# Side-chain swaps in an antibody Fv against a DUF433 domain-containing protein

Target, a DUF433 domain-containing protein: MDTSIEKQHVVKTPSTCGGKARIAGHRIRVQDIVLWNEEGRSPEEIVGEFPQLSLADVHAALAYYFDHRDEIDAEIRADAEL

Starting Fv, numbered sequentially along each chain: VH: QVQLQESGPGLVKPSETLSLTCTVSGFSVSSYSQHWVRQAPGKGLEWLGVIFGRGKTLYNTPFTSRLTISVDTSKNQFSLKLSSVTAADTAVYYCARNDDGSLDHWGQGTLVTVSS VL: EIVLTQSPDFQSVTPKEKVTITCRASQSIIHLLHWYQQKPDQSPKLLIKHADELESGIPSRFSGSGSGTDFTLTINSLEAEDAATYYCQQTYSRPRTFGQGTKLEIK

Here is the predicted structure of the unmutated complex.
Amino acid sequence: MDTSIEKQHVVKTPSTCGGKARIAGHRIRVQDIVLWNEEGRSPEEIVGEFPQLSLADVHAALAYYFDHRDEIDAEIRADAEL
Amino acid sequence: QVQLQESGPGLVKPSETLSLTCTVSGFSVSSYSQHWVRQAPGKGLEWLGVIFGRGKTLYNTPFTSRLTISVDTSKNQFSLKLSSVTAADTAVYYCARNDDGSLDHWGQGTLVTVSS
Amino acid sequence: EIVLTQSPDFQSVTPKEKVTITCRASQSIIHLLHWYQQKPDQSPKLLIKHADELESGIPSRFSGSGSGTDFTLTINSLEAEDAATYYCQQTYSRPRTFGQGTKLEIK
């Protein structure tokens, strides 16, 4: 029987960040990390600028993005149009 | 207790290099990012740049060609060098620690005057 | 770069009044907005982090609110010692930027 050895980094909570995917324990969304990374910030730079985040949090957000591109891209487009 | 203290010459000649050191106690410079902020007399706050514990730096755009921030973990210090100074660089210079996305502790500030 | 515009630039205030200072960002910064107090001839002091989180040791008459582009610092029942200049700062985007400052003076 496989046992999970990874803690959960990405969560959704209906009352937090509009229910959008975010880092557990923080009000920073997956889409925010994606946008920062696409601006050219490395995961190390992101953690250095936002030290409440771990490298594991940032990498988990990026992994979530690659598994859920349609969801996150739609969120980014919606925020840009408002 | 967490403390930051700026030191360095208070008078610098035009075209020369302004050099300051921030000495830190109560925490390790390698555990937090360290920032420089300045304030011209009677003016607002201007963010200059940051150094992370492993030595990576980021600078505010106008300063990228003139500013160098460095860290010496063995002395628990970080420093600022600003080259080719003019009278416009006259300001109070602050060092500050970033914790959880904000500057939670600041040095007392040191006035640097650029004058012939 | 993200511009933070504070309002008002100056305000003359009476002790015990409620005072409101605003900070507006040129684009969304989510909740990554921080407030500092600077008294004359002193270094800035962190008051509020992350828009609404009161820093340890800061009197409870200070509070912050807002998200996105519009933020407010509130001082309930102003004290004479609160005469200072107040700055907002954003840490969402490079470079980190400050508002132009709001100076409170006691009548």

All structures and binding outcomes here were predicted from modeled interfaces, and none was measured.

## VH F52W/VL H31E

VH F52W/VL H31E gave a predicted loss against the starting Fv, which served as the template. The swaps enlarged a CDR-H2 aromatic and added an acid to CDR-L1. Neither design docked reliably, so contacts could not explain the result.

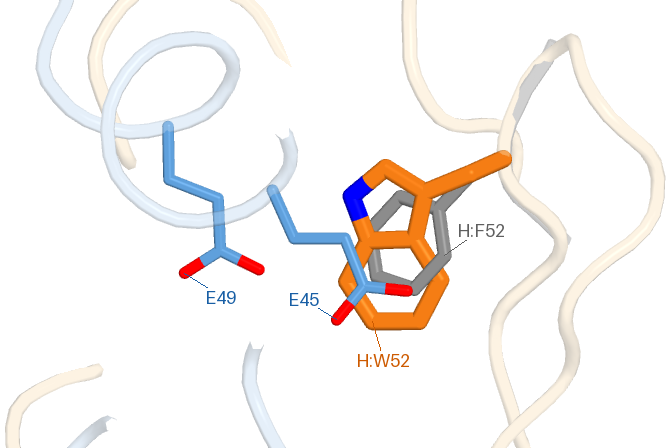
VH F52W near target E45 and E49, with the old binder overlaid on the new pose (old side chain gray, new orange, target residues blue). Each close-up shows one of several predicted models, with close polar atoms joined by dashes; the text follows the consensus of the predictions, so the two can differ.

## VL L32M/R94K

A predicted loss followed VL L32M/R94K. Both swaps were conservative, keeping a hydrophobe in CDR-L1 and a positive charge in CDR-L3, and the binding mode stayed unresolved.

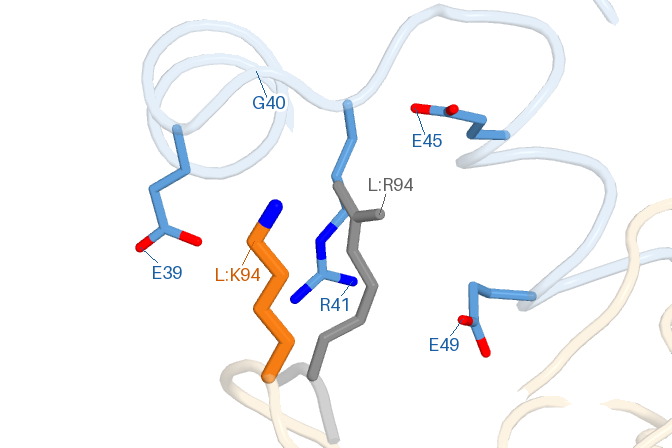
VL R94K with target E39, R41, E45 and E49.

## VH D100N/VL Y92H

VH D100N/VL Y92H also came out as a predicted loss. It neutralized a CDR-H3 acid and shrank a CDR-L3 ring, again without a trustworthy complex to interpret.

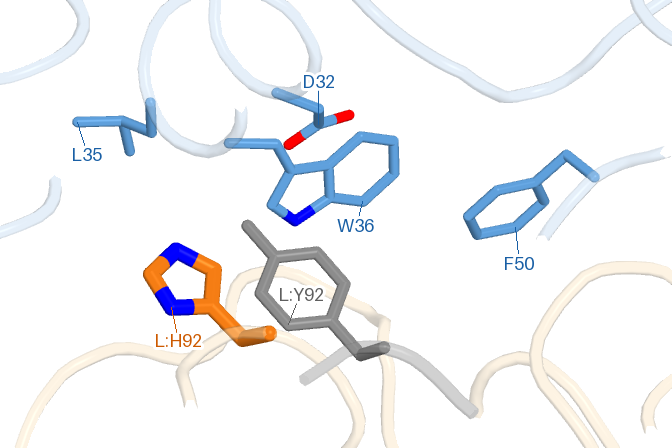
VL Y92H beside target D32, L35, W36 and F50.

## VH F52Y/VL I30N

VH F52Y/VL I30N produced a large predicted gain and became the template. The Fv now had a well-defined position. VH Y52 lay against target E49 and hydrogen-bonded to it. In CDR-L1, VL N30 touched target R29 and hydrogen-bonded to target D32 and the R27 backbone.

Both swaps added hydrogen-bonding groups where nonpolar side chains had been, which plausibly suited this charged surface. Their contributions could not be separated.

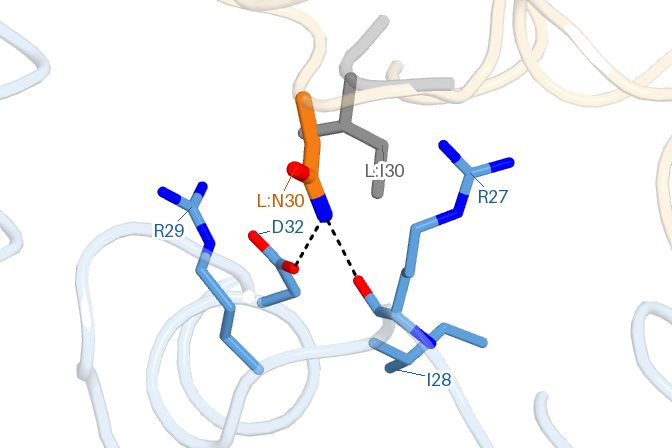
VL I30N with target R27, I28, R29 and D32.

## VL N30L/E53A

With VL N30L/E53A came a large predicted loss. Leucine could not supply the side-chain hydrogen bonds of VL N30, and alanine removed the salt bridge from VL E53, in CDR-L2, to target R27. The mutant no longer docked convincingly, and either swap could have been responsible.

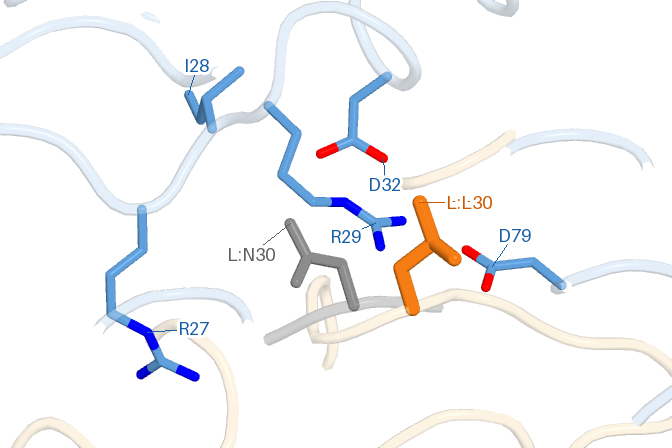
VL N30L near target R27, R29, D32 and D79.

## VH K56S

VH K56S left predicted binding about unchanged, so the template kept lysine. This CDR-H2 residue had formed a salt bridge with target E45, whereas serine made no lasting contact. The bridge appeared dispensable in this background.

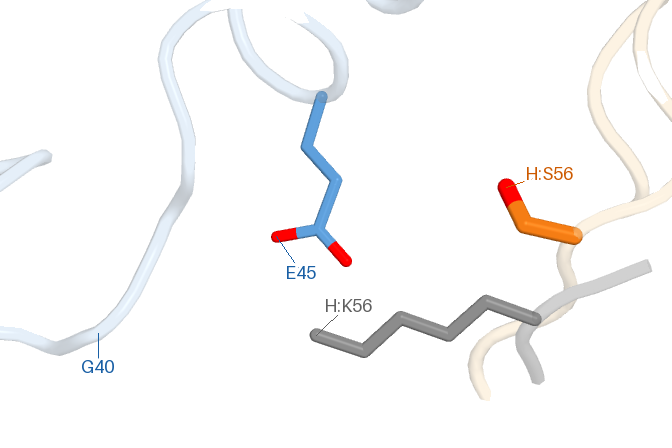
VH K56S beside target G40 and E45.

## VH Y52R/K56Y

VH Y52R/K56Y caused a large predicted loss. It replaced both the tyrosine that bonded to target E49 and the lysine paired with target E45, and the Fv's placement became uncertain. Since serine had been tolerated at VH 56, Y52R was the likelier culprit, though a bulky Y56 could also have interfered.

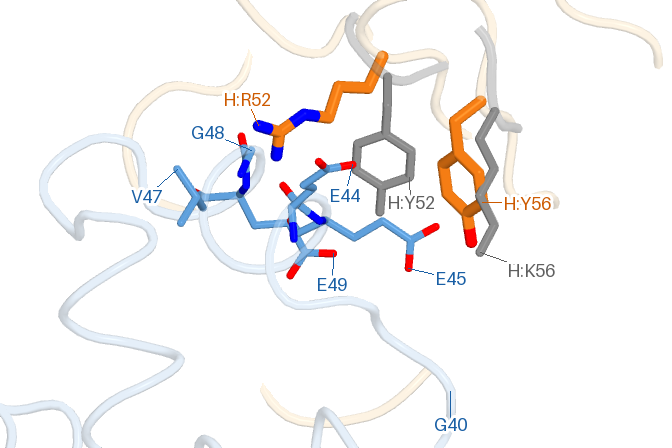
VH Y52R/K56Y overlaid on the template's pose, near target G40, E44, E45 and E49.

## VH R54Y

The prediction for VH R54Y was essentially neutral, and the swap was not kept. Arginine at this CDR-H2 position only grazed target E44, and tyrosine only brushed target E44 and E45, as would fit a peripheral site.

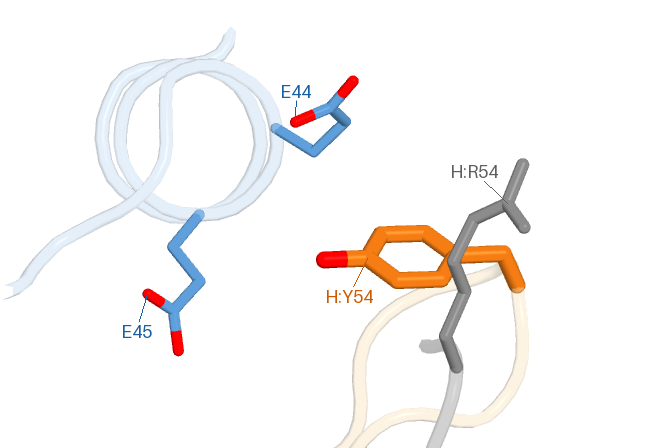
VH R54Y with target E44 and E45.

## VH D100L/VL S93N

VH D100L/VL S93N led to a large predicted loss. In the template, VH D100 rested against target Q52, while VL S93 in CDR-L3 hardly reached target E39 and R41. Leucine may have been a poor neighbor for the polar glutamine, but the mutant gave no dependable structure to check.

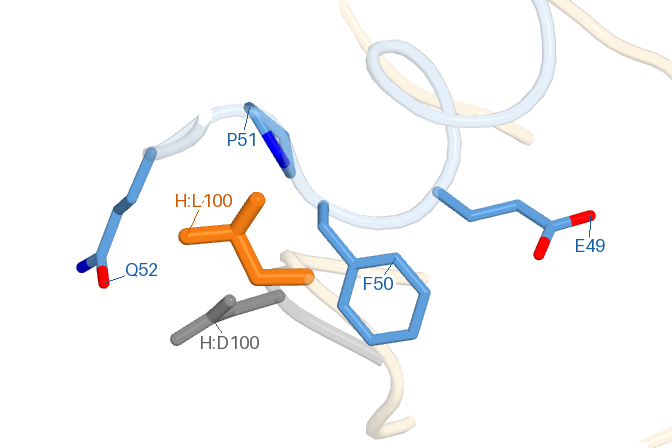
VH D100L overlaid on the template's pose, near target E49, F50, P51 and Q52.

## VL R94H

VL R94H made little predicted difference and was set aside. Arginine had formed a salt bridge with target E49 but also sat against the like-charged target R41. Histidine kept the R41 contact, so losing an attraction and a repulsion may have canceled out. Elsewhere, VH K56 gained a hydrogen bond to the target G40 backbone, and VL Y92 lost its packing against target W36.

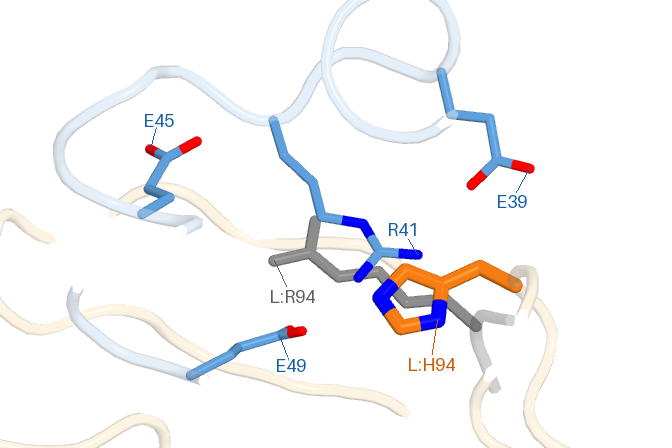
VL R94H among target E39, R41, E45 and E49.

## VL D52Q/Y92I

For VL D52Q/Y92I, the predicted loss was large. VL D52 in CDR-L2 had formed a salt bridge with target R27. VL Y92 had hydrogen-bonded to target D32 and leaned on both it and target W36. The swaps removed a charge and a polar ring together, leaving no reliable pose and no way to divide the blame.

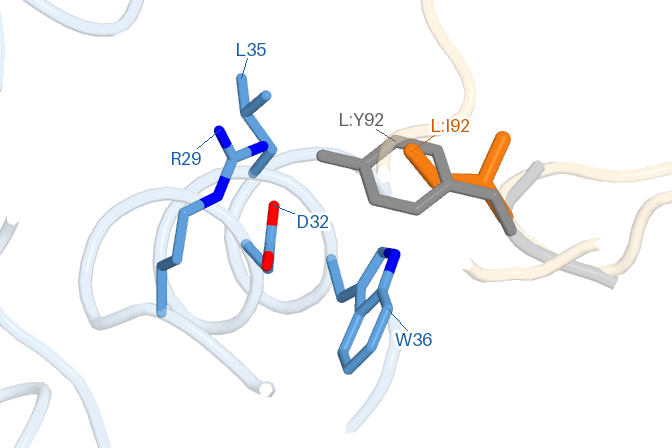
VL Y92I overlaid on the template's pose, near target R29, D32, L35 and W36.

## VL T91I/R94L

VL T91I/R94L delivered a predicted gain and became the template. In CDR-L3, VL I91 reached target F50, where threonine had made no steady contact. VL L94 gave up the bridge to target E49, settled against target E39 and R41, and made a backbone hydrogen bond to E39. Added nonpolar contact and less charge repulsion may both have helped.

The wider interface shifted too. VH Y52 met target R41, VH K56 bonded to the target G40 backbone, and VH D100 made a backbone-to-backbone hydrogen bond with target E49. Meanwhile, VL L32 left target F50, and VL Y92 left target D32.

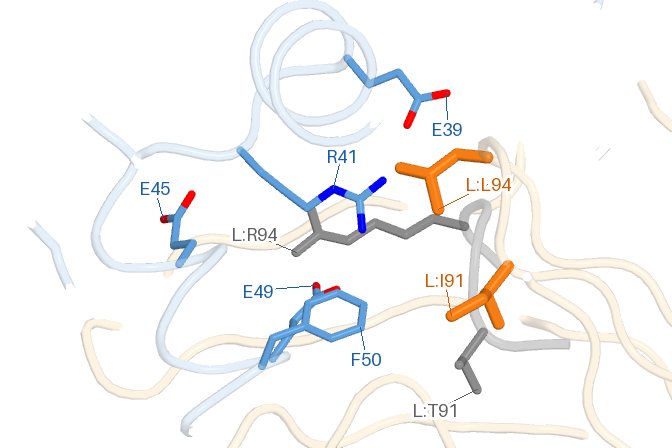
VL T91I/R94L with target E39, R41, E49 and F50.

## VH K56Q

VH K56Q registered a predicted loss. Glutamine still touched target E45 but lost the salt bridge and the hydrogen bond to target G40. VL H31 also lost its bond to the target R27 backbone. The neutral K56S result had come from a template without the G40 bond, so lysine may have mattered more in this one.

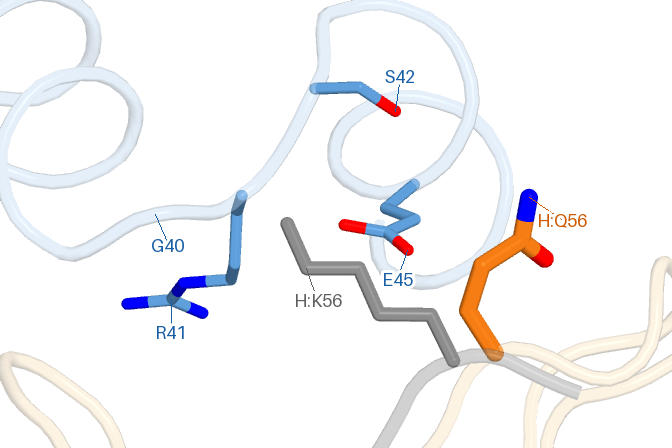
VH K56Q near target G40, R41, S42 and E45.

## VH D100Y/VL Q27V

A large predicted loss accompanied VH D100Y/VL Q27V. VH Y100 traded hydrogen bonds with target Q52 and the E49 backbone for contact with target P51. In CDR-L1, VL Q27 had touched target D79 and A80 and bonded to the D79 backbone, but valine held neither.

VL S28 and Y92 also lost hydrogen bonds to target D79, and VH Y52 came away from target R41. The damage probably reflected polar contacts lost on both chains.

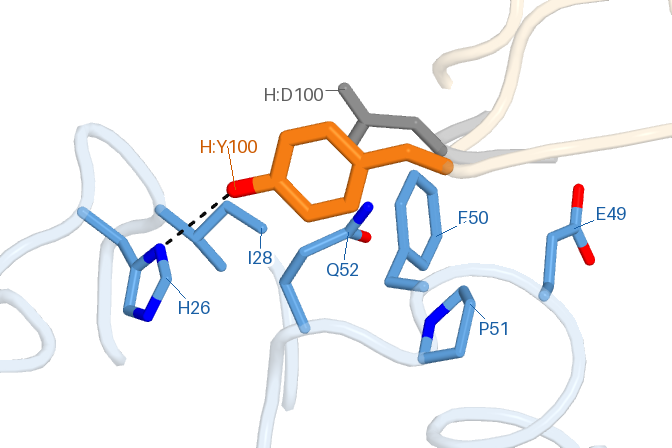
VH D100Y beside target E49, F50, P51 and Q52.

## VL H31D

VL H31D resulted in a large predicted loss. Histidine had lain against target R27 and hydrogen-bonded to its backbone, and aspartate replaced both contacts with a salt bridge. Fit and backbone recognition seemingly mattered more than charge, perhaps because VL D52 and E53 already offered that arginine acidic partners.

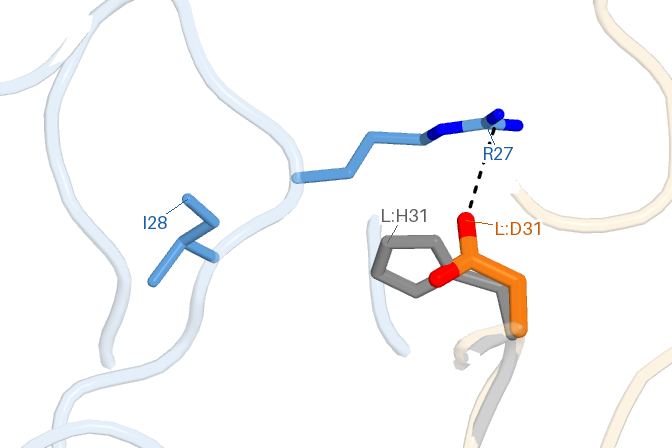
VL H31D with target R27 and I28.

## VL S28R

VL S28R earned a predicted gain and was carried into the template. This CDR-L1 position kept its backbone-to-backbone bond with target D79, while the serine's side-chain hydrogen bond gave way to a salt bridge with the same residue. Adding charge pairing while preserving the backbone contact likely explained the gain.

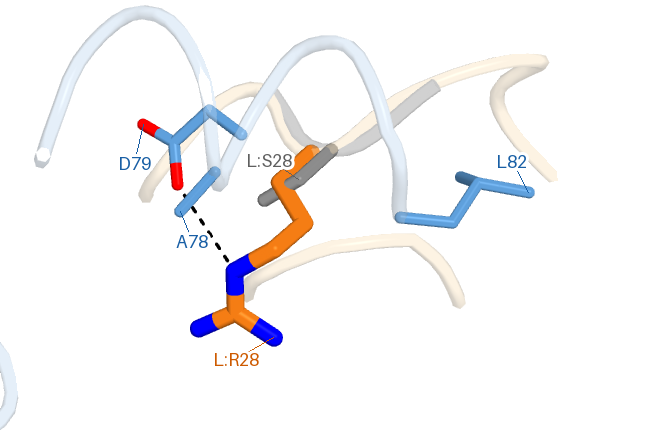
VL S28R near target A78, D79 and L82.

## VL S93H/L94H

The VL S93H/L94H mutant showed a predicted loss. VL H93 picked up packing and a hydrogen bond with target E39, which serine had scarcely reached. VL H94 touched target R41 but lost leucine's packing and backbone bond with E39. That may have been a poor exchange, although neither swap was tested alone on this template.

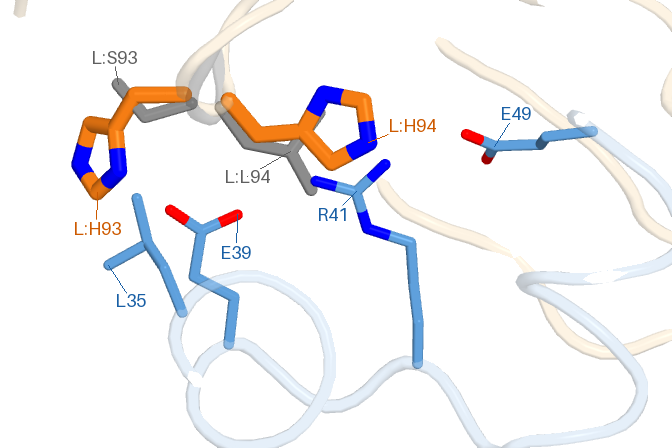
VL S93H/L94H with target L35, E39, R41 and E49.

## VL Y92R

VL Y92R brought a predicted gain and joined the template. Arginine kept tyrosine's contact with target L35 and its backbone hydrogen bond to target W36, and added salt bridges to target D32 and D79. These apparently outweighed the like charge of nearby target R29. VH Y52 also switched from packing against target R41 to hydrogen-bonding with it.

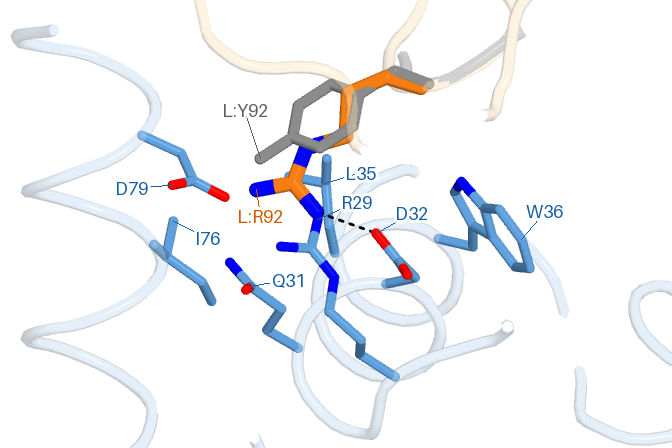
VL Y92R among target R29, D32, L35, W36 and D79.

## VH F52Y with VL S28R/I30N/T91I/Y92R/R94L

The best design overall combined these swaps, with a large predicted gain over the start and a confidently modeled interface.

Its sequence: VH: QVQLQESGPGLVKPSETLSLTCTVSGFSVSSYSQHWVRQAPGKGLEWLGVIYGRGKTLYNTPFTSRLTISVDTSKNQFSLKLSSVTAADTAVYYCARNDDGSLDHWGQGTLVTVSS VL: EIVLTQSPDFQSVTPKEKVTITCRASQRINHLLHWYQQKPDQSPKLLIKHADELESGIPSRFSGSGSGTDFTLTINSLEAEDAATYYCQQIRSLPRTFGQGTKLEIK

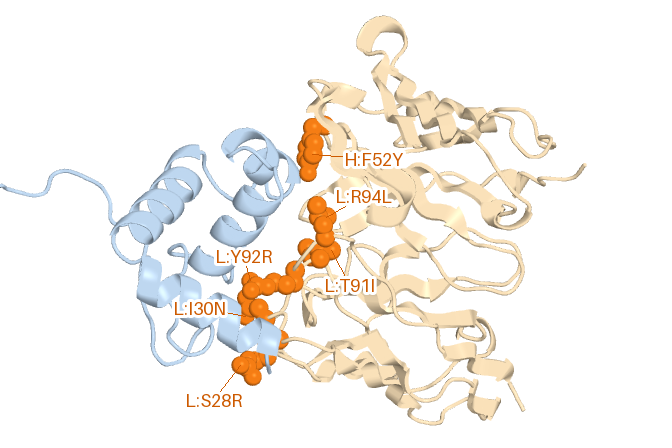
The whole final complex, with the target pale blue, the binder pale orange and side chains that differ from the start as orange spheres.

## What the predictions favored

Around target R27, the predictions favored neutral hydrogen-bonding side chains, VL N30 and H31, for the backbone, and acids at VL 52 and 53 for the charge. Target D32 and D79 suited long, positive side chains, with VL R28 pairing with D79 and VL R92 with both. Aliphatic residues were favored as a pair at VL 91 and 94, with isoleucine against target F50 and leucine against target E39 and R41.

On VH, the preferred set was Y52 bonding to target R41 and E49, K56 reaching target G40 and E45, and D100 engaging target Q52 and the E49 backbone.

The predictions argued against aspartate at VL 31 despite its salt bridge, and against glutamine at VH 56. Mutants that put aliphatic residues at the polar positions VL 27, 30 or 92, arginine at VH 52, or leucine or tyrosine at VH 100 also fared badly, though each carried a second swap. New salt bridges brought predicted gains where the existing backbone hydrogen bonds survived.